Substitutions in a nanobody against UDP-glucose 4-epimerase

Target, UDP-glucose 4-epimerase: MEITVFCVDYVKHCNLVQVMKEFGVYNLVFSSSATVYGNPQYLPLDEKHPTGACCNPYGRSKYMIEEMLSDLAKSDKAWNIISLRYFNPVGAHESGLIGEDPQGIPNNLMPYISQVAVKRREYLSVFGGDYETHDGTGVRDYIHVVDLAIGHVKATNKIKENCGYQVYNLGTGTGYSVLDMVKAFEKASGQKIPYKIVDRRSGDVASCYADPSLAAKELNWQAEQDLDAMCADSWRWQSMNPNGFKTEKK

Starting nanobody: QVQLQESGGGLVQPGGSLRLSCAASGRISSDDYHSWFRQAPGKEREFVAVASLRFKSTFYADSVQGRFTVSRDDAKNTVYLQMNSLKPEDTAVYYCAIFANRKKAPQASYWGQGTQVTVSS

Modelled complex:
């Protein structure tokens, strides 16, 4: 990963807050990431878990921006800033184009599963089958993008309370493995999802999922979409895409 | 607060069979995963098999696929690992584990003490 790109992202956020100040705007909701936690020292991850020992440059850049925003809010009490740490979003564009999300959401699992279901890919590559998880495959907290959007709306209500710098996990609190996702998608789509388990990717953690209770208490927010809904919505979108899909939905 | 006890290990000739049992006591949820792991001397513990009540499915490591079968006796709260066509490479301590993903609890994997399986002539 090229570090120069992430240094530019940090500078862009520094410029953003300067422009905001020039226009008298002191309320900011920042889209951060659970990757700021690095390798979990414990699970579920709550907001008290240490940050900064990041496993990749994407997580490092989010961490650096969080630190700058925290310092800004400490130095100038006019600022109210909420960092929302997204867990693994589902509902990213089916195209699977890595790098189209400058927010650096690294997990594109559902688009790849969908592509296998419609035979644009022969099989799903499952990276790692020897983790100490319930089925050997990696475990993540998958959260529907609609729930994430609602979390942003709830954060705008909180920021009106002159909240200073606050951090919230946006996750469901439930971890699912890659194979759990495959099985749930097979159920939702009626399609077989062939897969091959291959070697781990460097930097992947075995398991990562949120404790979302702080957002529940302070934002009156909880994820409402479950795994079945995420799979059904993803399959419906895939079925409605005529450019990449030849199978008629019955 | 889940306690697991494995049994059924022993010495067996190559090509033979064993059935391991894992009796669970304490609170078990339909959302829990019942897994088997094994650890050979000098090696890391590795996944062997899992049963999911929620998905009504099983999954196996490639090294045991087609030879091992997981089953469950709900009345006895017991999970079994039927091991057929055993090979010397299957020699290990076998562990039963339950992975509980429950809200507002420390994330818990519960492990038994292990049972030795030795495959040699």
């Amino acid at each position: 990963m090229e570090i120069t790109v992430f240094c530019v992202d940090y500078v862009k956020h520094c410029n953003l807050v300067q422009v905001m100040k020039e226009f008298g705007v002191y309320n900011l909701v920042f889209s951060s990431s659970a990757t700021v936690y690095g390798n979990p020292q414990y699970l579920p991850l709550d907001e008290k878990h240490p940050t900064g020992a990041c496993c990749n440059p994407y997580g490092r850049s989010k961490y650096m921006i969080e630190e700058m925003l925290s310092d800004l809010a400490k130095s100038d009490k006019a600022w109210n800033i909420i960092s929302l740490r997204y867990f693994n979003p589902v509902g990213a564009h089916e195209s699977g184009l890595i790098g189209e999300d400058p927010q650096g959401i690294p997990n594109n699992l559902m688009p790849y599963i969908s592509q296998v279901a419609v035979k644009r890919r022969e099989y799903l590559s499952v990276f790692g089958g020897d983790y100490e998880t319930h089925d050997g495959t990696g475990v993540r907290d998958y959260i529907h993008v609609v729930d994430l959007a609602i979390g942003h709306v709830k954060a705008t209500n909180k920021i009106k309370e002159n909240c200073g710098y606050q951090v919230y996990n946006l996750g469901t609190g439930t971890g699912y493995s890659v194979l759990d996702m495959v099985k749930a998608f097979e159920k939702a789509s009626g399609q077989k999802i062939p897969y091959k388990i291959v070697d781990r990717r460097s930097g992947d953690v075995a398991s990562c999922y949120a404790d979302p209770s702080l957002a529940a208490k302070e934002l009156n927010w909880q994820a409402e979409q479950d795994l079945d809904a995420m799979c059904a919505d993803s399959w419906r979108w895939q079925s409605m895409n005529p450019n990449g899909f030849k199978t008629e939905k019955k | 607060q889940v306690q697991l006890q494995e049994s059924g290990g022993g010495l067996v000739q190559p090509g033979g069979s064993l059935r391991l049992s894992c009796a669970a006591s304490g609170r078990i949820s339909s959302d829990d995963y019942h897994s088997w792991f094994r650890q050979a001397p000098g090696k890391e513990r590795e996944f062997v098999a899992v049963a999911s009540l929620r998905f009504k499915s099983t999954f196996y490591a490639d090294s045991v696929q087609g030879r091992f079968t997981v089953s469950r006796d709900d009345a006895k709260n017991t999970v079994y690992l039927q091991m057929n066509s055993l090979k010397p490479e299957d020699t290990a301590v076998y562990y039963c584990a339950i992975f509980a993903n429950r809200k507002k609890a420390p994330q818990a994997s519960y492990w038994g003490q292990g049972t030795q399986v030795t495959v040699s002539s």

The site on the target comprises loops at G129–T137 and T172–S177, a helical face from L179 to A184, and nearby residues including Y195, I197, Y209 and L227. Numbering runs sequentially along each chain, without an antibody scheme. All structures, and all gains or losses of binding, are computed rather than measured. Substitutions are always in the nanobody, and each mutant is compared with the parent sequence, the best design so far.

Problem 1. Y33 in CDR1 packs against target H134 and D180 and hydrogen-bonds to D180, while F55 in CDR2 rests on target D180, K183, A184 and L227. Is Y33→F/F55→W predicted to bind more tightly or loosely than the parent sequence? Solution. Far more loosely, with no reliable pose. The missing hydroxyl or the bulkier ring could be responsible.

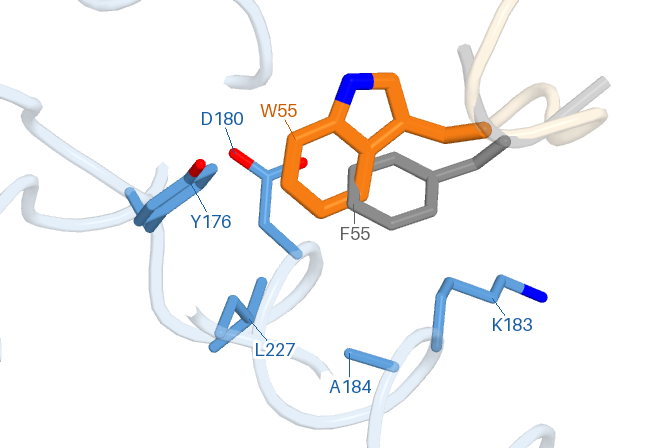
F55→W overlaid on the parent pose near D180, K183 and L227, with the old side chain gray, the new orange and target residues blue. Only one of the repeated predictions is pictured each time, with dashes for its possible hydrogen bonds; the text follows the consensus of the predictions, so the two can differ.

Problem 2. Y33 meets target H134 and D180, whereas A105 in CDR3 has no lasting contact. Is predicted binding gained or reduced with Y33→L/A105→V? Solution. Greatly reduced, and the placement is uncertain. Leucine cannot keep the hydrogen bond to D180, a plausible cause, although A105 changes too.

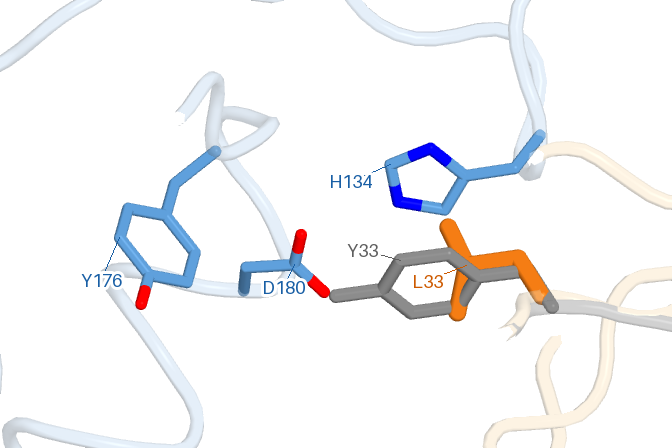
Y33→L overlaid on the parent pose near target H134 and D180.

Problem 3. Y33 and F55 share target D180, and Q107 in CDR3 leans on target Y209. True or false: Y33→N/F55→Q/Q107→I strengthens predicted binding. Solution. False; it becomes much weaker, and no convincing complex forms. Exchanging aromatic rings for smaller amides probably sacrifices packing, but the effects cannot be separated.

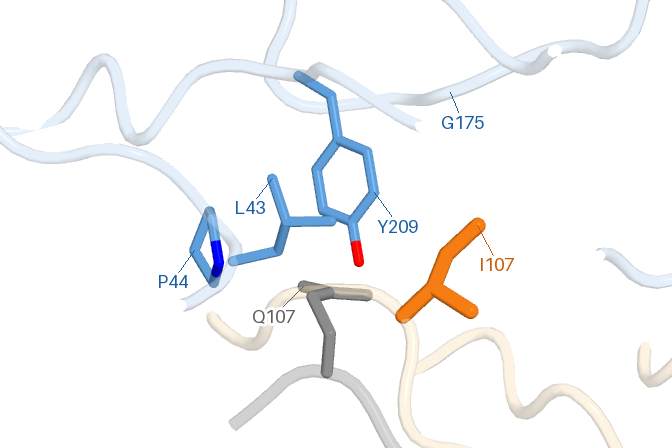
Q107→I overlaid on the parent pose near target G175 and Y209.

Problem 4. F55 covers the target helix, F99 in CDR3 packs against target T133 and H134, and Q107 touches target Y209. Is F55→V/F99→R/Q107→G a tighter or looser binder in the model? Solution. Much looser, without a dependable pose. Each substitution replaces a packing side chain, so any could contribute.

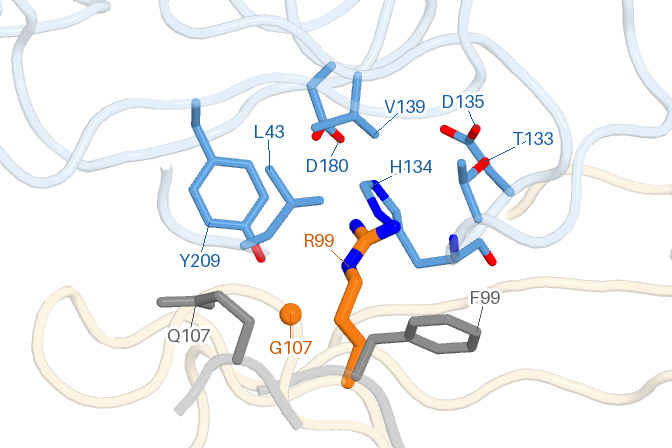
F99→R/Q107→G overlaid on the parent pose near target T133, H134 and Y209.

Problem 5. F55 spans target D180, K183, A184 and L227. Does F55→V alone raise or reduce computed binding? Solution. It reduces it sharply, leaving the pose unresolved. Valine is hydrophobic but probably too short to span this patch. This substitution could by itself account for the previous result.

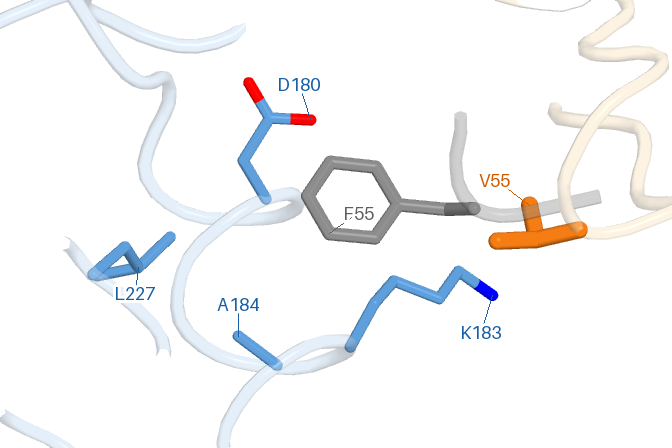
F55→V beside target D180, K183, A184 and L227.

Problem 6. Y33, F99 and the CDR2 residue V50 all touch target H134, and V50 also touches target D135. True or false: Y33→W/V50→D/F99→V improves predicted binding. Solution. False; it falls steeply, and no credible pose emerges. Aspartate may repel D135, and the other substitutions may disturb the fit around H134.

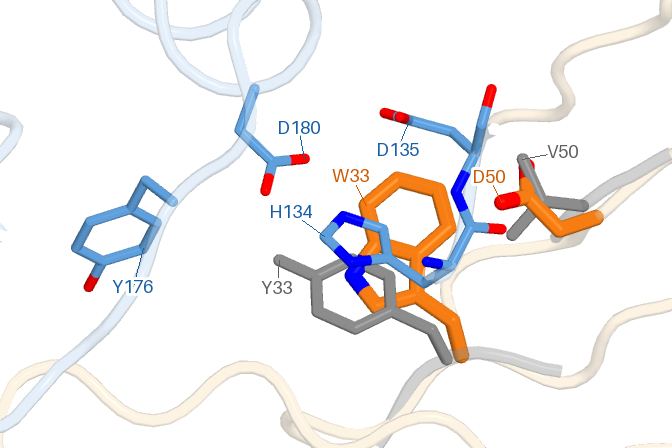
Y33→W/V50→D overlaid on the parent pose near target H134, D135 and D180.

Problem 7. R54 in CDR2 hydrogen-bonds to target Y176, while K103 in CDR3 has no regular partner. Is R54→K/K103→R expected to bind more tightly or loosely? Solution. Neither; predicted affinity roughly matches the parent sequence, which is retained. K54 only grazes Y176, and R103 finds no partner. Both keep their positive charge, and the hydrogen bond appears dispensable.

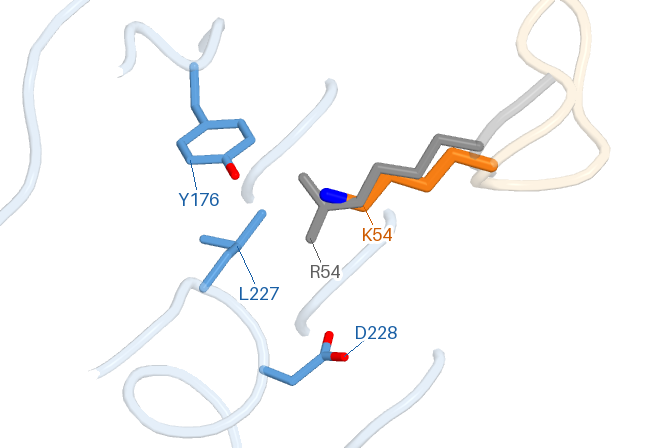
R54→K beside target Y176, L227 and D228.

Problem 8. S35 in CDR1 hydrogen-bonds to the backbone of target H134. Is modelled binding gained or reduced with S35→K? Solution. Strongly reduced, with no settled pose. Serine fits close against the target loop, where a long, charged lysine probably lacks room.

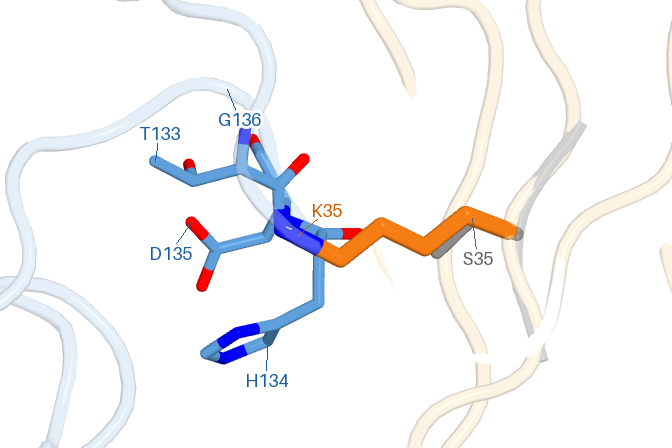
S35→K overlaid on the parent pose near target T133, H134 and D135.

Problem 9. F59 in CDR2 packs against target L179, Y195 and I197. N101 in CDR3 hydrogen-bonds to the backbone of target G175, and K103 is free. True or false: F59→Y/N101→D/K103→L strengthens computed binding. Solution. False; it is far weaker, and the docking is unreliable. A hydroxyl on a hydrophobic patch or the altered CDR3 charge might be responsible.

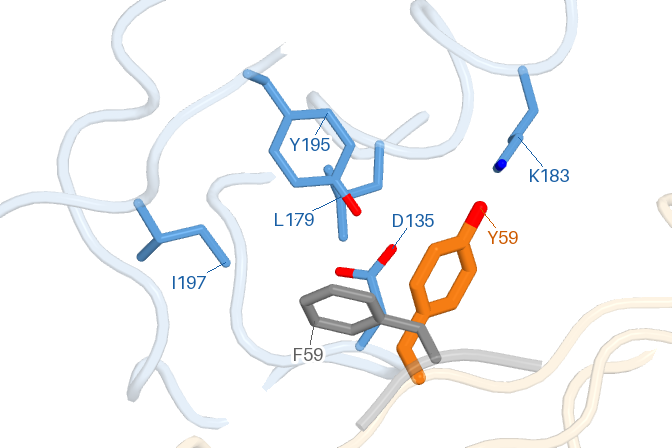
F59→Y beside target L179, Y195 and I197.

Problem 10. N101 reaches the backbone of target G175 through a hydrogen bond. Is N101→F predicted to be a tighter or looser binder? Solution. Tighter, and it becomes the parent sequence. F101 packs against target H134, T174 and G175, suggesting that filling the space between these loops outweighs the lost bond. Nanobody K104 gains a salt bridge to target E224, and F59 trades target Y195 for D135.

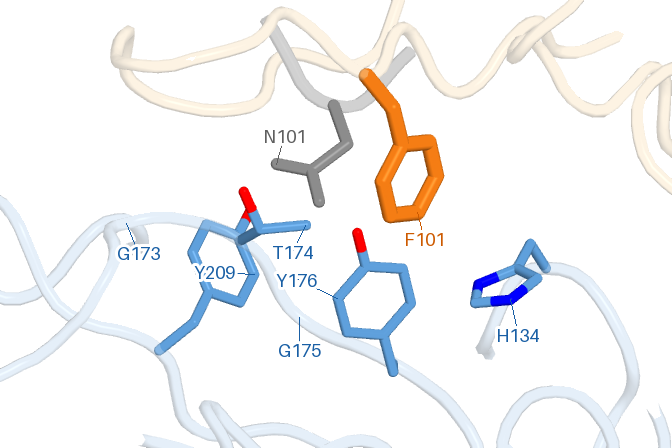
N101→F beside target H134, T174 and G175.

Problem 11. S57 in CDR2 brushes target K183. Q107 now hydrogen-bonds to the backbone at target G173 and G175 and packs against Y209. Is predicted binding gained or reduced with S57→G/Q107→Y? Solution. Heavily reduced, with no trustworthy pose. Tyrosine may crowd the space glutamine fits, or glycine may loosen CDR2.

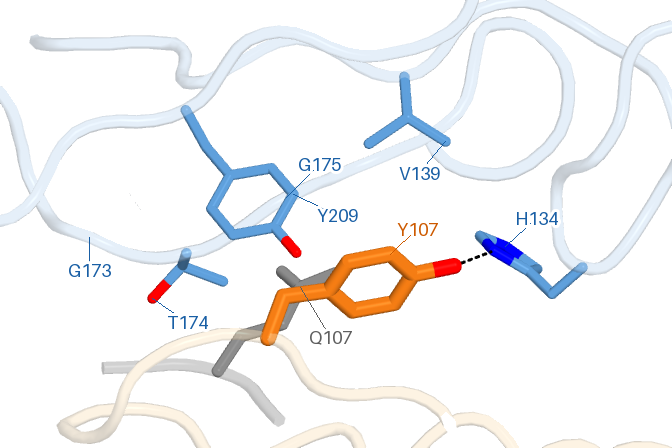
Q107→Y beside target G173, G175 and Y209.

Problem 12. S57 and A105 make only glancing contact, with target K183 and G173 respectively, and A100 in CDR3 has no steady contact. True or false: S57→Y/A100→R/A105→R strengthens predicted binding. Solution. True, it improves, and all three are carried forward. Y57 hydrogen-bonds to target D135 and packs against L179 and K183. R100 stays unengaged, and R105 skims target T174. Although R54 loses a salt bridge to target D228, the new tyrosine plausibly more than compensates; it is not tested alone.

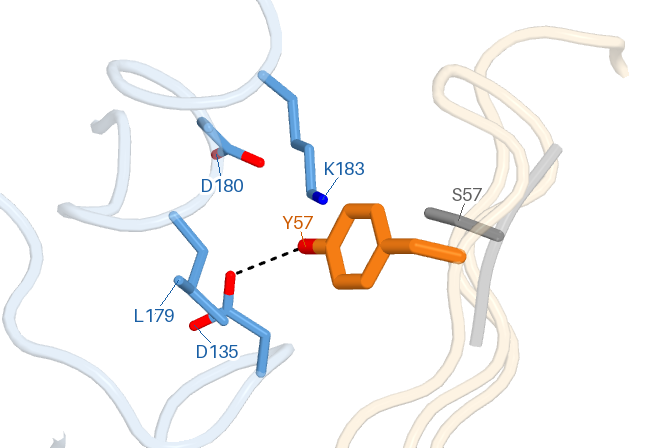
S57→Y beside target D135, L179 and K183.

Problem 13. K56 in CDR2 has no stable contact, while K104 in CDR3 forms a salt bridge with target E224. Is K56→D/K104→G a tighter or looser binder in the model? Solution. Tighter, and both join the parent sequence. D56 remains free, but G104 makes a backbone-to-backbone hydrogen bond with target G175. R105 gains one to the backbone of target T172, and Y57 to target D180. Glycine may let CDR3 settle closer, though D56 could also contribute.

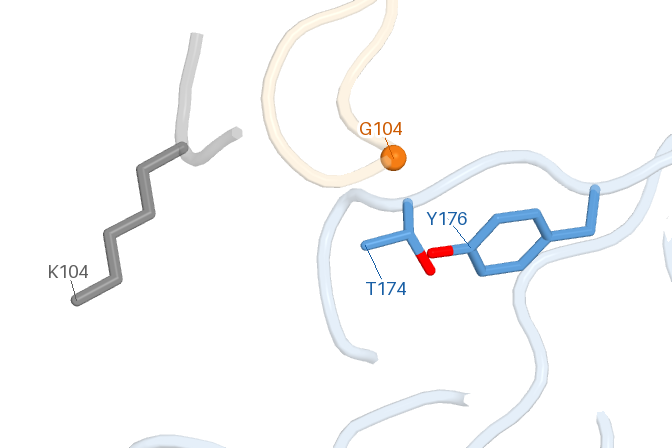
K104→G near target T174 and Y176, with the old binder overlaid on the new pose.

Problem 14. K103 lightly touches target T174 and Y176. Does K103→H raise or reduce expected binding? Solution. It reduces it greatly. H103 still grazes Y176, but farther away Y33 loses its packing on target D180, and Y57 loses its bond to D180 and its packing on D135. The local contacts do not explain so large a drop.

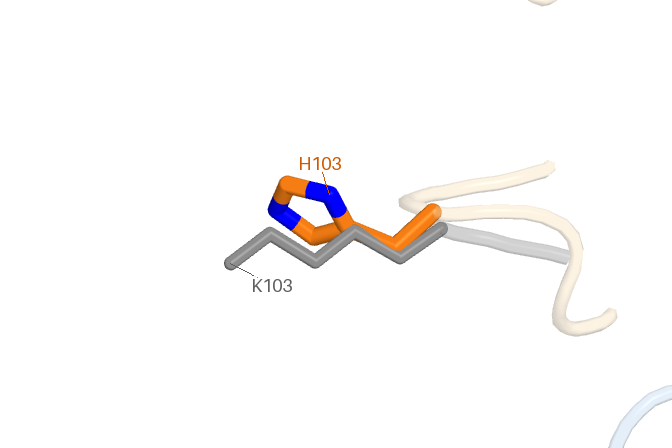
K103→H, with no target residue close enough to be drawn.

Problem 15. Y33 still engages target H134 and D180, and F55 covers target D180, K183, A184 and L227. True or false: Y33→D/F55→L improves computed binding. Solution. False; it weakens dramatically. D33 scarcely reaches H134, L55 keeps only K183, and Y57 loses its hold on D180 and L179. Nanobody E46 also comes near the like-charged target D130. Lost aromatic packing and repulsion between D33 and D180 are likely causes.

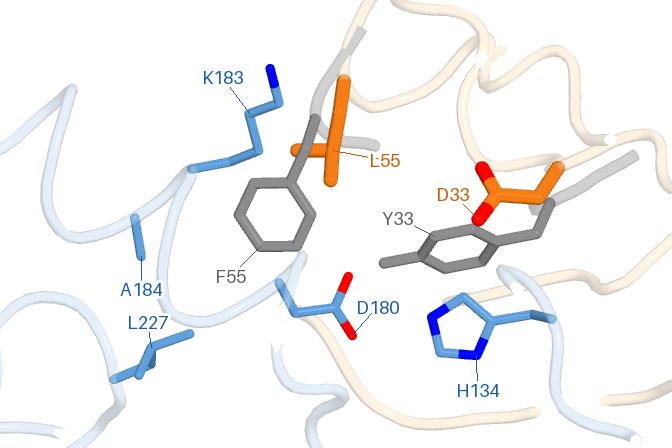
Y33→D/F55→L beside target H134, D180 and K183.

Problem 16. F99 packs against target H134. Is F99→K predicted to bind more tightly or loosely? Solution. Far more loosely, with no well-defined pose. Histidine seems to need a broad ring beside it here, consistent with the losses in the mutants carrying arginine or valine.

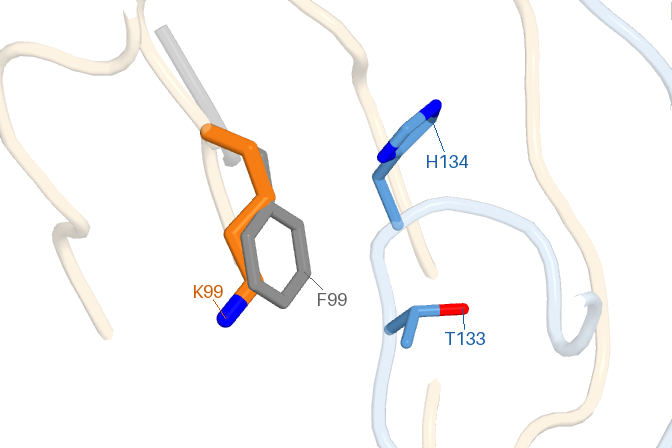
F99→K beside target T133 and H134.

The best design carries K56→D/S57→Y/A100→R/N101→F/K104→G/A105→R. It is predicted to bind far better than the starting nanobody, with a confidently modelled interface.

Final nanobody: QVQLQESGGGLVQPGGSLRLSCAASGRISSDDYHSWFRQAPGKEREFVAVASLRFDYTFYADSVQGRFTVSRDDAKNTVYLQMNSLKPEDTAVYYCAIFRFRKGRPQASYWGQGTQVTVSS

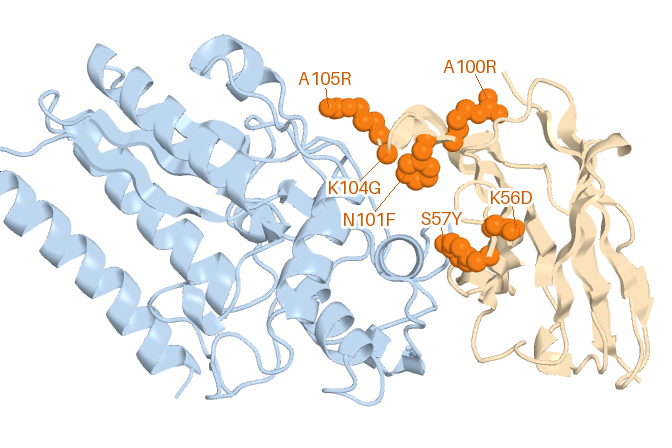
The final complex, with the target pale blue, the nanobody pale orange and side chains that differ from the start as orange spheres.

The predictions favor aromatic side chains around target H134 and along the L179–A184 helix. Single substitutions support phenylalanine at nanobody positions 55, 99 and 101, and a small serine at 35. Tyrosines at 33 and 57 supply both packing and hydrogen bonds to target aspartates, and F59 covers target L179 and I197, although these positions change only in combinations. Framework F37 and R45 meet target E132 with packing and a complementary charge. In CDR3, G104 and R105 hydrogen-bond to the backbone of the target's T172–G175 stretch.

The predictions disfavor shrinking F55, putting lysine at 35 or 99, and putting histidine at 103, despite that position's slight contact. Acidic residues facing target D135 or D180 also look unfavorable, on less direct evidence.